Stepwise Edits to a Minibinder against a TetR-like C-Terminal Domain Protein

A tryptophan is the most distinctive residue of the site considered here: a broad, flat aromatic side chain in a largely helical surface that also carries several arginines and lysines. The surface belongs to a tetracyclin repressor-like C-terminal domain-containing protein from Burkholderiales, and the binder is a minibinder of 80 residues.

Target sequence: MNRKRSEKSEQTLAAIVAAGFLIARQQGLQNVSLTSVAKELNISKGGVALRVGSIDALKNMVLDEYEAFFRRTVFEPAMTAEPGLPRLDKMMHLWITGGADMHVLIGSMYGHCTFEVDPVHLPLRARLVKGFVLWQSALERTIRQAVALKHLRPDTDPEQLVFEIFGLMMSFMYAQRLSKSEHSLERAEAAYTRLLWPYRSVVA

Starting binder sequence: MEERVRRQIEAVEAIIAGLNKIQDDIQIIMYRLFSSGYSNEEIDEELSEEDAAAQAELDEAQELLEELEEELEELERRSR

Here is the predicted structure of the unmutated complex.
Amino acid sequence: MNRKRSEKSEQTLAAIVAAGFLIARQQGLQNVSLTSVAKELNISKGGVALRVGSIDALKNMVLDEYEAFFRRTVFEPAMTAEPGLPRLDKMMHLWITGGADMHVLIGSMYGHCTFEVDPVHLPLRARLVKGFVLWQSALERTIRQAVALKHLRPDTDPEQLVFEIFGLMMSFMYAQRLSKSEHSLERAEAAYTRLLWPYRSVVA
Amino acid sequence: MEERVRRQIEAVEAIIAGLNKIQDDIQIIMYRLFSSGYSNEEIDEELSEEDAAAQAELDEAQELLEELEEELEELERRSR
Repeated sequence: MNRKRSEKSEQTLAAIVAAGFLIARQQGLQNVSLTSVAKELNISKGGVALRVGSIDALKNMVLDEYEAFFRRTVFEPAMTAEPGLPRLDKMMHLWITGGADMHVLIGSMYGHCTFEVDPVHLPLRARLVKGFVLWQSALERTIRQAVALKHLRPDTDPEQLVFEIFGLMMSFMYAQRLSKSEHSLERAEAAYTRLLWPYRSVVA
Repeated sequence: MEERVRRQIEAVEAIIAGLNKIQDDIQIIMYRLFSSGYSNEEIDEELSEEDAAAQAELDEAQELLEELEEELEELERRSR
């Protein structure tokens, strides 16, 4: 076996996953296919199939890439902020600004988890729900820190606030995808600021 | 007497900060395992017991802090 061929095969797989990730960002996860990736890379459908094995495997690799991206660009940078409200503010800022380029993929993920019943995507749905639960847990913990540090009112219900934050993000994704509002990012940040207002501790 | 309570508050606040750091580290590890393809069961098996123990200690420390803060407020009112 030629070692150069094995290295080229590994590079081709990386290109296939990157192409699938690009397609998911632009068109939604449901549009990631052997055909769409092959077209994007100008290679044969058989060449794609050989490297990924199945469409389900490809979609899972695309989600691996998204989850790594979210971890590196949203979660880990936010964790460098001081606990409590400074961290929550940074989590939301990074999520909103990072989401602006990712709104189609994120909306596709939410669609599969909440509104679509599709047997082909059942294993993928469980994975998407896990990612949602993990992020929800991170937000809830950060809110509890903010309450304990007196950044937020003592009667703050973390589950209720996270529910409201997710409602805000749904509205943002709607504005990005359907209305194509040029001010949707600014509106999302303003909405977050207003959402937090009744929860903030009164400074004496 | 107020000075003793203030020192107790500072000690409990340090404990709380340490517990928050432990939970932060656990959550960072959970994210890394998740993005590396570990299942919910694998992540929970490795980390959920430790996280829950830290949360229980944090809840207890927070309750103590609240009691000490109430004690300090009462002492400050009486010294007026």

The tryptophan is Trp135 of the target. Near it in the site are nonpolar residues such as Phe70, Phe75 and Leu134, and the basic residues Arg71, Lys130 and Arg141. A binder therefore has to offer both nonpolar surface and suitable charge. Every structure here is computed, and every statement about binding comes from a predicted interface score, not from a measurement. Each step below edits the parent sequence, meaning the best design so far.

1. Step 1 combines p.Gln27His, p.Ile28Val, p.Met30Phe and p.Tyr31Met, all in the binder's first helix. If this combination is tested, it should come out behind the parent sequence, by a plain margin in the prediction. Neither the parent nor the variant has a pose that can be trusted, so the contacts cannot say why. The edits do remove one aromatic ring, at position 31, and add another at position 30, but no effect can be assigned to either. The starting sequence remains the parent.

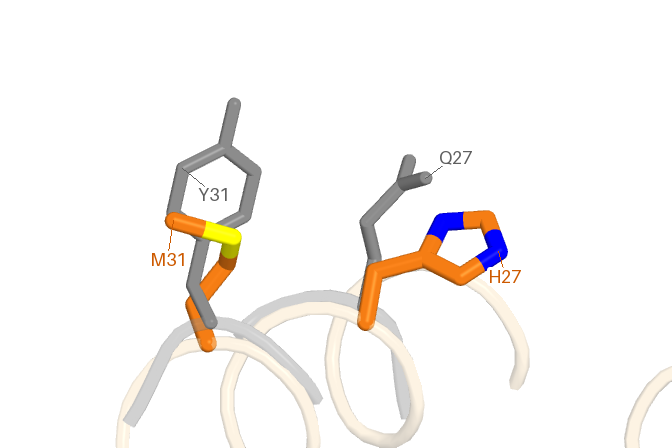
Close-up of p.Tyr31Met and p.Gln27His, with the old binder laid onto the new pose, old side chains in gray and new ones in orange; no target residue (blue elsewhere) is close enough to be drawn. Dashes in these pictures mark polar contacts in a single prediction; only those that persist from model to model count as bonds in the text.

2. Step 2 makes a single edit in the first helix, p.Asn20Phe. This edit in the binder, when compared with the parent sequence, produces far tighter predicted binding. Asn20 has no reliable contacts to compare, whereas Phe20 packs against Pro83, Gln145, Ala148 and Leu149 of the target. A likely reason is that a large nonpolar ring suits this mostly nonpolar patch better than a small polar amide. The variant becomes the parent sequence.

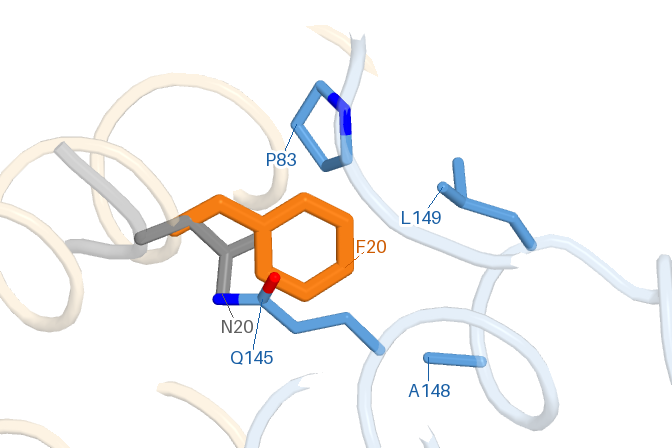
Close-up of p.Asn20Phe with target residues Pro83, Gln145, Ala148 and Leu149.

3. Step 3 tests p.Asp24Pro, one helical turn beyond Phe20. Our model estimates that this edit strongly diminishes binding. In the parent, Asp24 packs on Met79, forms a salt bridge with Arg87 and hydrogen-bonds to Gln145; with proline, the interface is no longer predicted with confidence. Proline has no charge to offer Arg87 and tends to disrupt a helix, and either property could account for the loss. The edit is dropped.

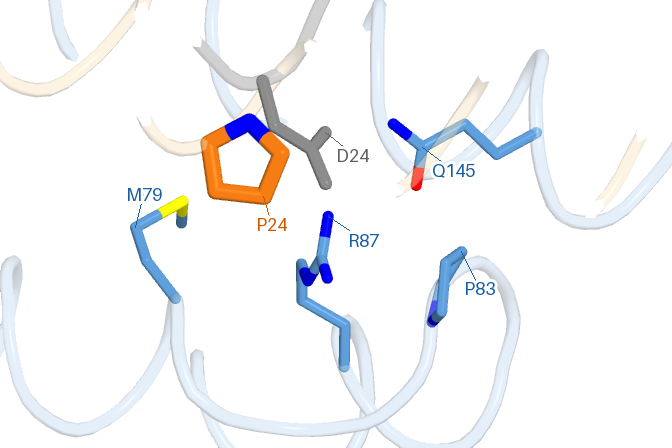
Close-up of p.Asp24Pro with target residues Met79, Pro83, Arg87 and Gln145.

4. Step 4 joins p.Gln23Leu, p.Ile26Phe and p.Tyr31Lys in the first helix with p.Ser39Asn in the loop that follows. In terms of predicted binding, the combination is a large step backward from the parent sequence. Before the edits, Gln23 packs on Arg141 and hydrogen-bonds to Gln145, and Tyr31 packs on Arg71, Phe75, Leu134 and Trp135; Ile26 and Ser39 have no steady contact. Afterwards no pose is reliable. Lys31 would bring positive charge towards Arg71 in place of an aromatic ring, which may contribute, but the four edits are not separated. The parent stands.

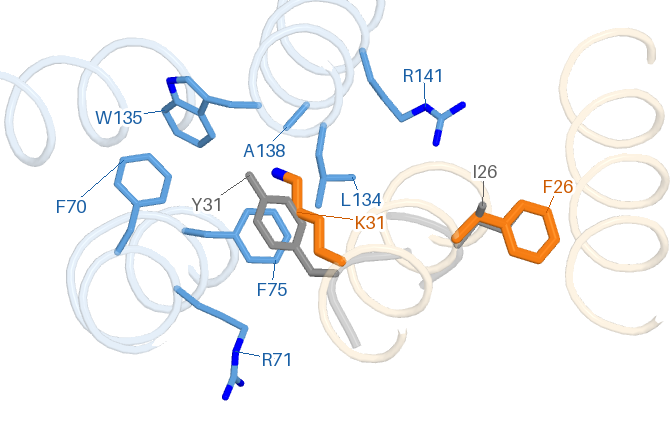
Close-up of p.Tyr31Lys and p.Ile26Phe, the variant laid onto the earlier design's pose, with target residues Phe70, Arg71, Phe75, Leu134, Trp135, Ala138 and Arg141.

5. Step 5 replaces a nonpolar side chain in the first helix with a charged one, p.Met30Arg. Under this edit, the predicted affinity of the binder moves plainly upward. The contacts explain little of it: Met30 only grazes Leu134, and so does Arg30. Elsewhere, the side chain of Asn40 gains a hydrogen bond to the backbone of Lys130, though whether that accounts for the gain is unclear. Arg30 is carried forward.

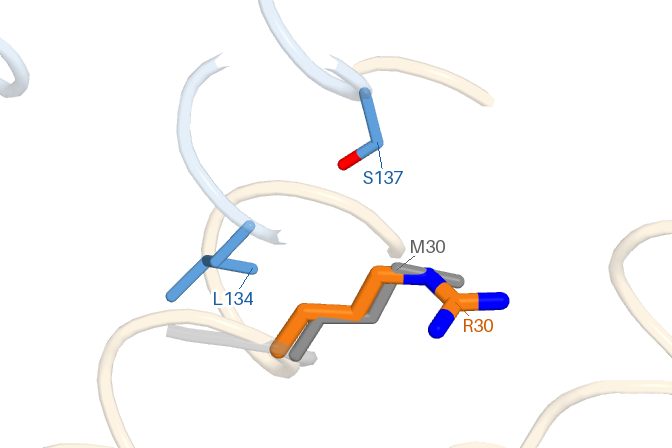
Close-up of p.Met30Arg with target residues Leu134 and Ser137.

6. Step 6 lengthens a polar side chain in the loop, p.Ser39Gln. Predicted engagement of the target by this variant persists essentially unchanged. Ser39 makes only marginal contact with Lys130, while Gln39 hydrogen-bonds to it. Gln27 also gains a hydrogen bond to the backbone of Leu134, and Tyr31 packs on Trp135. Against this, Asn40 loses its bond to the backbone of Lys130, and Arg32 comes near the like-charged Arg71. Gains and losses may roughly cancel. The edit is not kept.

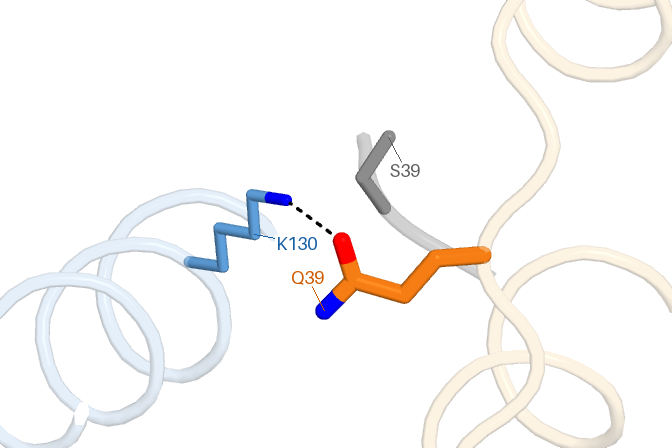
Close-up of p.Ser39Gln with target residue Lys130.

7. Step 7 combines p.Phe20Thr, p.Tyr31Trp and p.Phe34Leu in the first helix with p.Gln62Met in the second. If the combination is tested, it should come out far behind the parent sequence. The parent's Phe20 packs on Pro83, Gln145, Ala148 and Leu149; Tyr31 on Arg71, Phe75 and Leu134; and Phe34 on Glu67, Lys130, Gly131 and Leu134. Gln62 packs on Ala148 and hydrogen-bonds to its backbone. None of these contacts can be confirmed in the variant. Two phenylalanine rings are lost together, a plausible cause, but the set does not show which edit matters. The parent is retained.

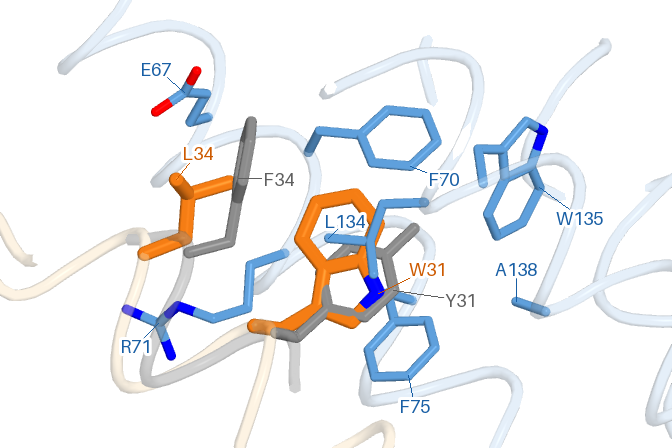
Close-up of p.Tyr31Trp and p.Phe34Leu with target residues Glu67, Phe70, Arg71, Phe75, Leu134, Trp135 and Ala138.

8. Step 8 makes a conservative change near the start of the first helix, p.Val5Ile. This edit, when compared with the parent sequence, produces equivalent predicted binding. Neither Val5 nor Ile5 has a steady contact with the target, so one more methylene group at this position has little to act on. The parent keeps Val5.

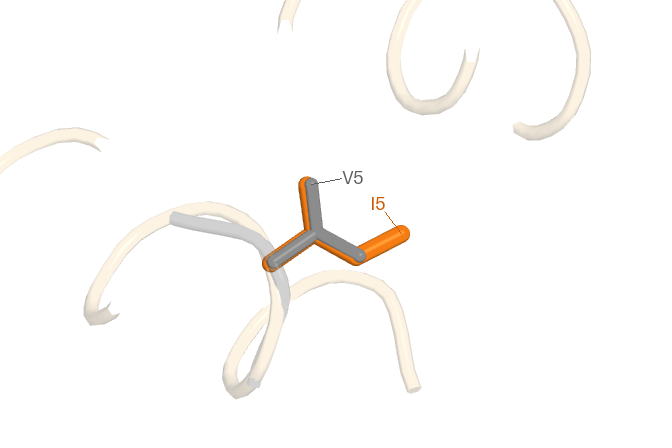
Close-up of p.Val5Ile, with no target residue close enough to be drawn.

9. Step 9 puts a negative charge in the loop, p.Asn40Glu. Our model estimates that this edit does not appreciably change binding. Asn40 packs on Lys130 and hydrogen-bonds to its backbone; Glu40 makes only slight contact with that lysine, despite the opposite charge. Tyr31 meanwhile gains packing on Trp135, which may offset the loss. Asn40 stays.

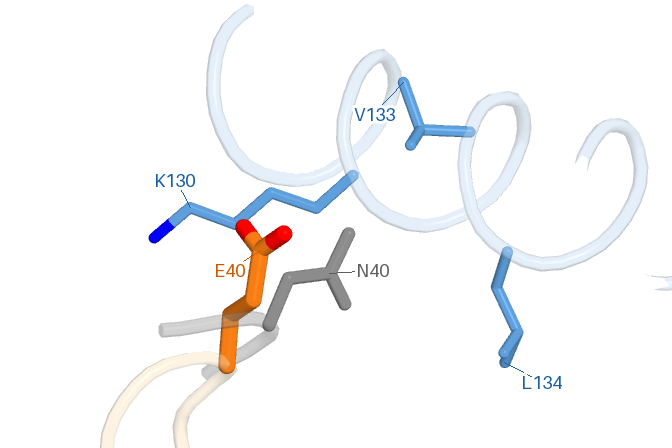
Close-up of p.Asn40Glu with target residues Lys130, Val133 and Leu134.

10. Step 10 exchanges a small hydroxyl residue late in the first helix for a long basic one, p.Ser35Arg. In terms of predicted binding, this edit is a large step backward from the parent sequence. Ser35 hydrogen-bonds to Arg71, and the variant gives no dependable pose. The probable reason is that Arg35 sets positive charge, and much more bulk, beside a target arginine. Ser35 is kept.

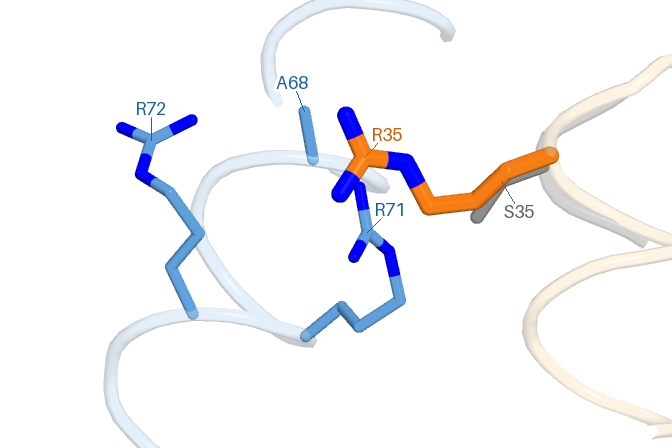
Close-up of p.Ser35Arg, the variant laid onto the earlier design's pose, with target residues Ala68, Arg71 and Arg72.

11. Step 11 tests p.Phe20Thr on its own. Under this edit, the predicted affinity moves sharply downward. The packing of Phe20 on Pro83, Gln145, Ala148 and Leu149 is not recovered in any trustworthy pose. Threonine is smaller, more polar and lacks a ring, so it probably cannot fill the same nonpolar patch. As this is the only edit, the loss belongs to it, and it would be enough to account for a poor result in step 7. Phe20 remains.

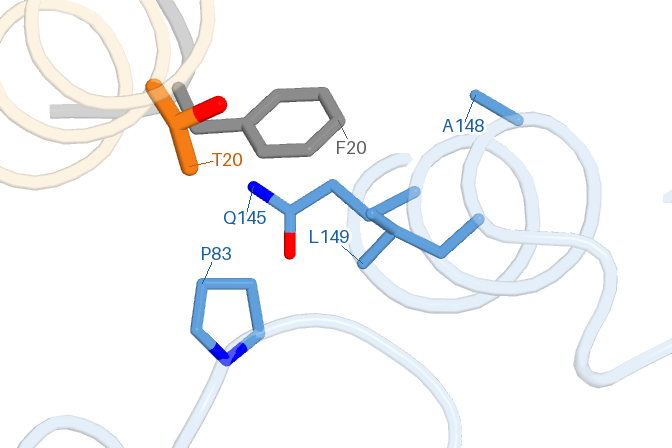
Close-up of p.Phe20Thr with target residues Pro83, Gln145, Ala148 and Leu149.

12. Step 12 brings together p.Gln27Glu, p.Tyr31Trp and p.Ser35Thr in the first helix and p.Ser39Ala in the loop. Predicted engagement of the target by this variant plainly intensifies. Residue 27 keeps its packing on Phe75 and Ala138, but exchanges a hydrogen bond to Ser137 for one to the backbone of Ala138 and adds a salt bridge with Arg141. Trp31 retains the contacts of Tyr31 and extends them to Phe70 and Trp135. Thr35 keeps the hydrogen bond to Arg71 and also packs on Arg71 and Glu67, while position 39 still barely meets Lys130. Arg32 gains a salt bridge with Glu76, although it also lies near Arg71. Some contacts of Gln23, Asn40 and Gln62 disappear. Added charge pairing and aromatic surface probably help, but the edits share the credit. All four enter the parent sequence.

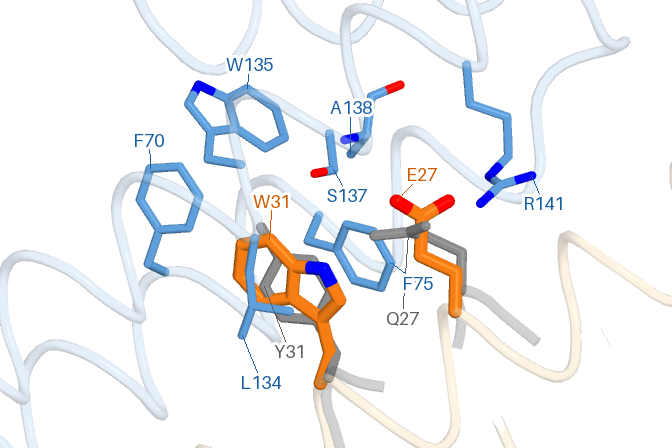
Close-up of p.Tyr31Trp and p.Gln27Glu with target residues Phe70, Phe75, Leu134, Trp135, Ser137, Ala138 and Arg141.

13. Step 13 sets p.Phe20Lys and p.Phe34Ile in the first helix beside p.Asp51Glu and p.Gln55Arg in the second. If this combination is tested, it should come out far behind the parent sequence. Phe20 packs on Pro83, Gln145 and Leu149, Phe34 on Glu67, Lys130, Gly131 and Leu134, and Asp51 forms a salt bridge with Arg141, which Gln55 only brushes. The variant's pose is unreliable. Replacing a nonpolar ring with a charged lysine at position 20 is a likely contributor, though not an isolated one. The parent is unchanged.

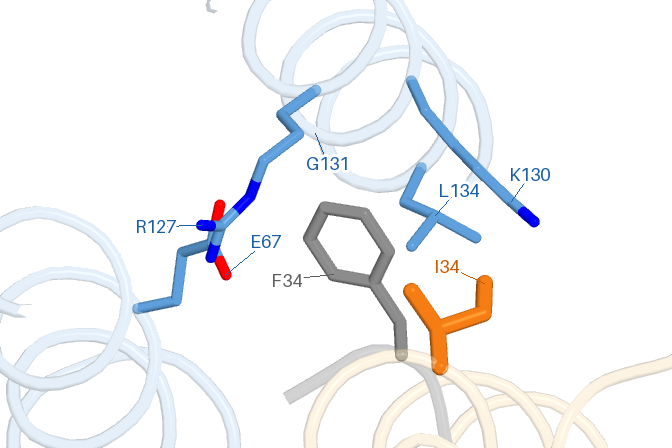
Close-up of p.Phe34Ile, the variant laid onto the earlier design's pose, with target residues Glu67, Arg127, Lys130, Gly131 and Leu134.

14. Step 14 combines p.Phe20Tyr and p.Glu27Gln in the first helix with p.Asp51Tyr and p.Glu69Asn in the second. The combination, when compared with the parent sequence, produces far looser predicted binding. In the parent, Glu27 and Asp51 both form salt bridges with Arg141, and Glu69 forms one with Lys150. The edits remove all three negative charges, which may weaken the match to this basic surface; Tyr20 keeps a ring but adds a polar hydroxyl. No confident interface remains to divide the blame. The edits are set aside.

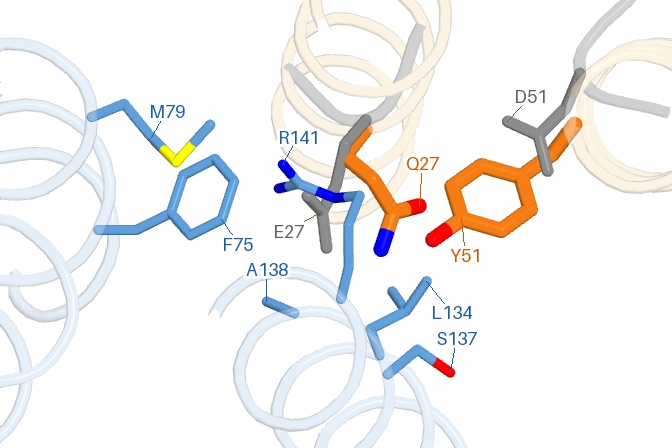
Close-up of p.Glu27Gln and p.Asp51Tyr with target residues Phe75, Met79, Leu134, Ser137, Ala138 and Arg141.

15. Step 15 makes p.Asp24Ala, p.Glu27Ala and p.Arg32Lys in the first helix and p.Asp44Val in the second. Our model estimates that the set greatly diminishes binding. The parent pairs Asp24 with Arg87, Glu27 with Arg141, Arg32 with Glu76 and Asp44 with Lys130. Three of the four edits erase an acidic partner, while Lys32 preserves its positive charge. Loss of charge pairing is the simplest inference, but the share of each edit is unknown. The parent is retained.

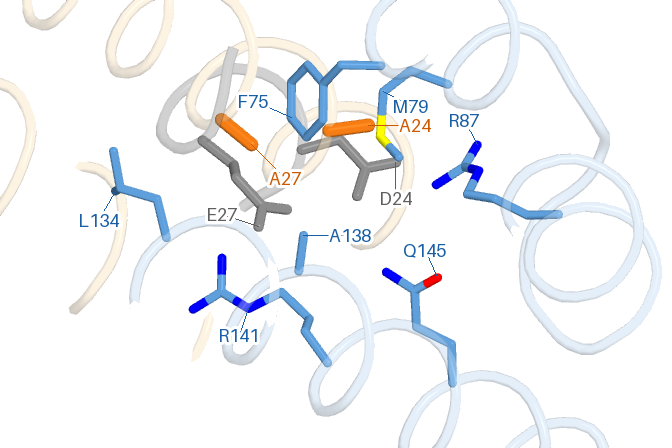
Close-up of p.Glu27Ala and p.Asp24Ala with target residues Phe75, Met79, Arg87, Leu134, Ala138, Arg141 and Gln145.

16. Step 16 combines p.Phe20Gly, p.Ile28Leu and p.Phe34Leu in the first helix with p.Glu69Gln in the second. In terms of predicted binding, the combination is a large step backward from the parent sequence. It removes the rings of Phe20 and Phe34, alters Ile28, which packs on Phe75 and Met79, and takes away the charge that Glu69 offers Lys150. Glycine has no side chain with which to pack, so its presence at position 20 probably matters, but the other edits may add to the loss. Nothing is carried forward.

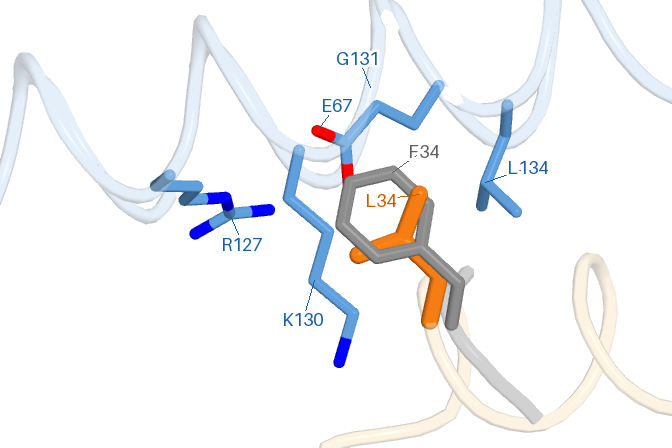
Close-up of p.Phe34Leu with target residues Glu67, Arg127, Lys130, Gly131 and Leu134.

17. Step 17 places a proline in the first helix, p.Asp25Pro. Under this edit, the predicted affinity moves plainly downward. Neither Asp25 nor Pro25 touches the target steadily, but neighbouring contacts suffer: Asp24 loses its hydrogen bond to Gln145, and Ile28 its packing on Phe75. Proline probably disturbs the helix that presents these residues. The parent keeps Asp25.

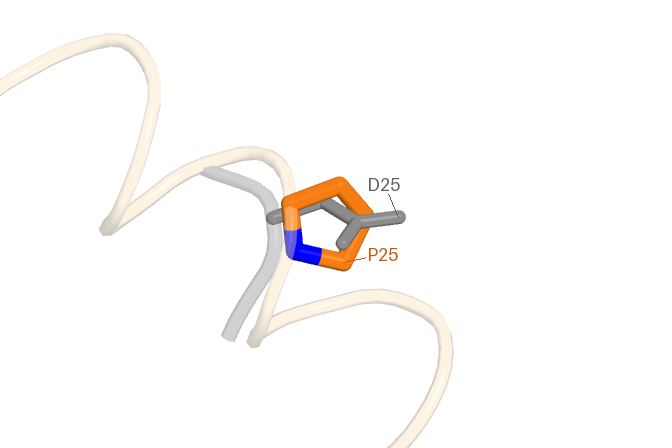
Close-up of p.Asp25Pro, with no target residue close enough to be drawn.

The best design overall is therefore the one from step 12, which also carries Phe20 and Arg30 from earlier steps. Its predicted binding is far better than that of the starting design.

Final binder sequence: MEERVRRQIEAVEAIIAGLFKIQDDIEIIRWRLFTSGYANEEIDEELSEEDAAAQAELDEAQELLEELEEELEELERRSR

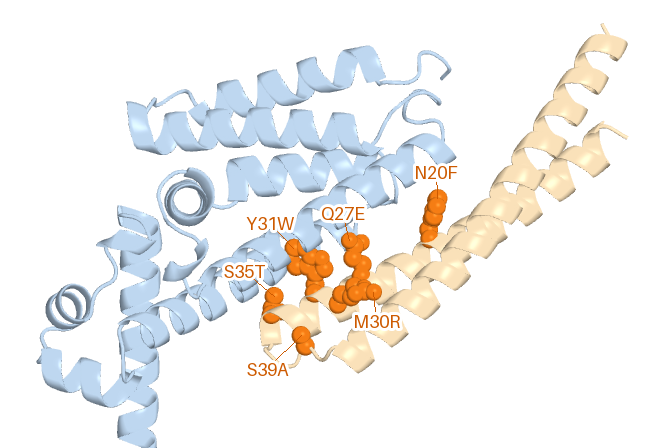
The whole final complex, with the target in pale blue, the binder in pale orange and the side chains that differ from the start as orange spheres.

What this target wants, as far as the predictions show, is a first helix that combines nonpolar packing with well-placed charge. Position 20 carries the clearest lesson: phenylalanine is favored against Pro83, Gln145 and Leu149, and threonine alone is enough to lose the interface. Lysine, tyrosine and glycine also fail there, but only in company with other edits. A broad aromatic at position 31 suits Phe70, Phe75 and Trp135; tryptophan belongs to the best design, though its own share is not isolated. Phe34 appears worth keeping, with the caution that its replacements were always tested alongside changes to Phe20.

The basic residues of the target favor acidic partners: Asp24 for Arg87, Glu27 and Asp51 for Arg141, Asp44 for Lys130, and Glu69 for Lys150. Most of this evidence comes from combined edits. Position 35 favors a small hydroxyl residue near Arg71, and arginine there is to be avoided. Arg32 can pair with Glu76. Arg30 is favored over methionine for reasons the contacts leave open. Proline is best kept out of positions 24 and 25, while position 5 and the loop at positions 39 and 40 tolerate the single changes tried and offer less to gain.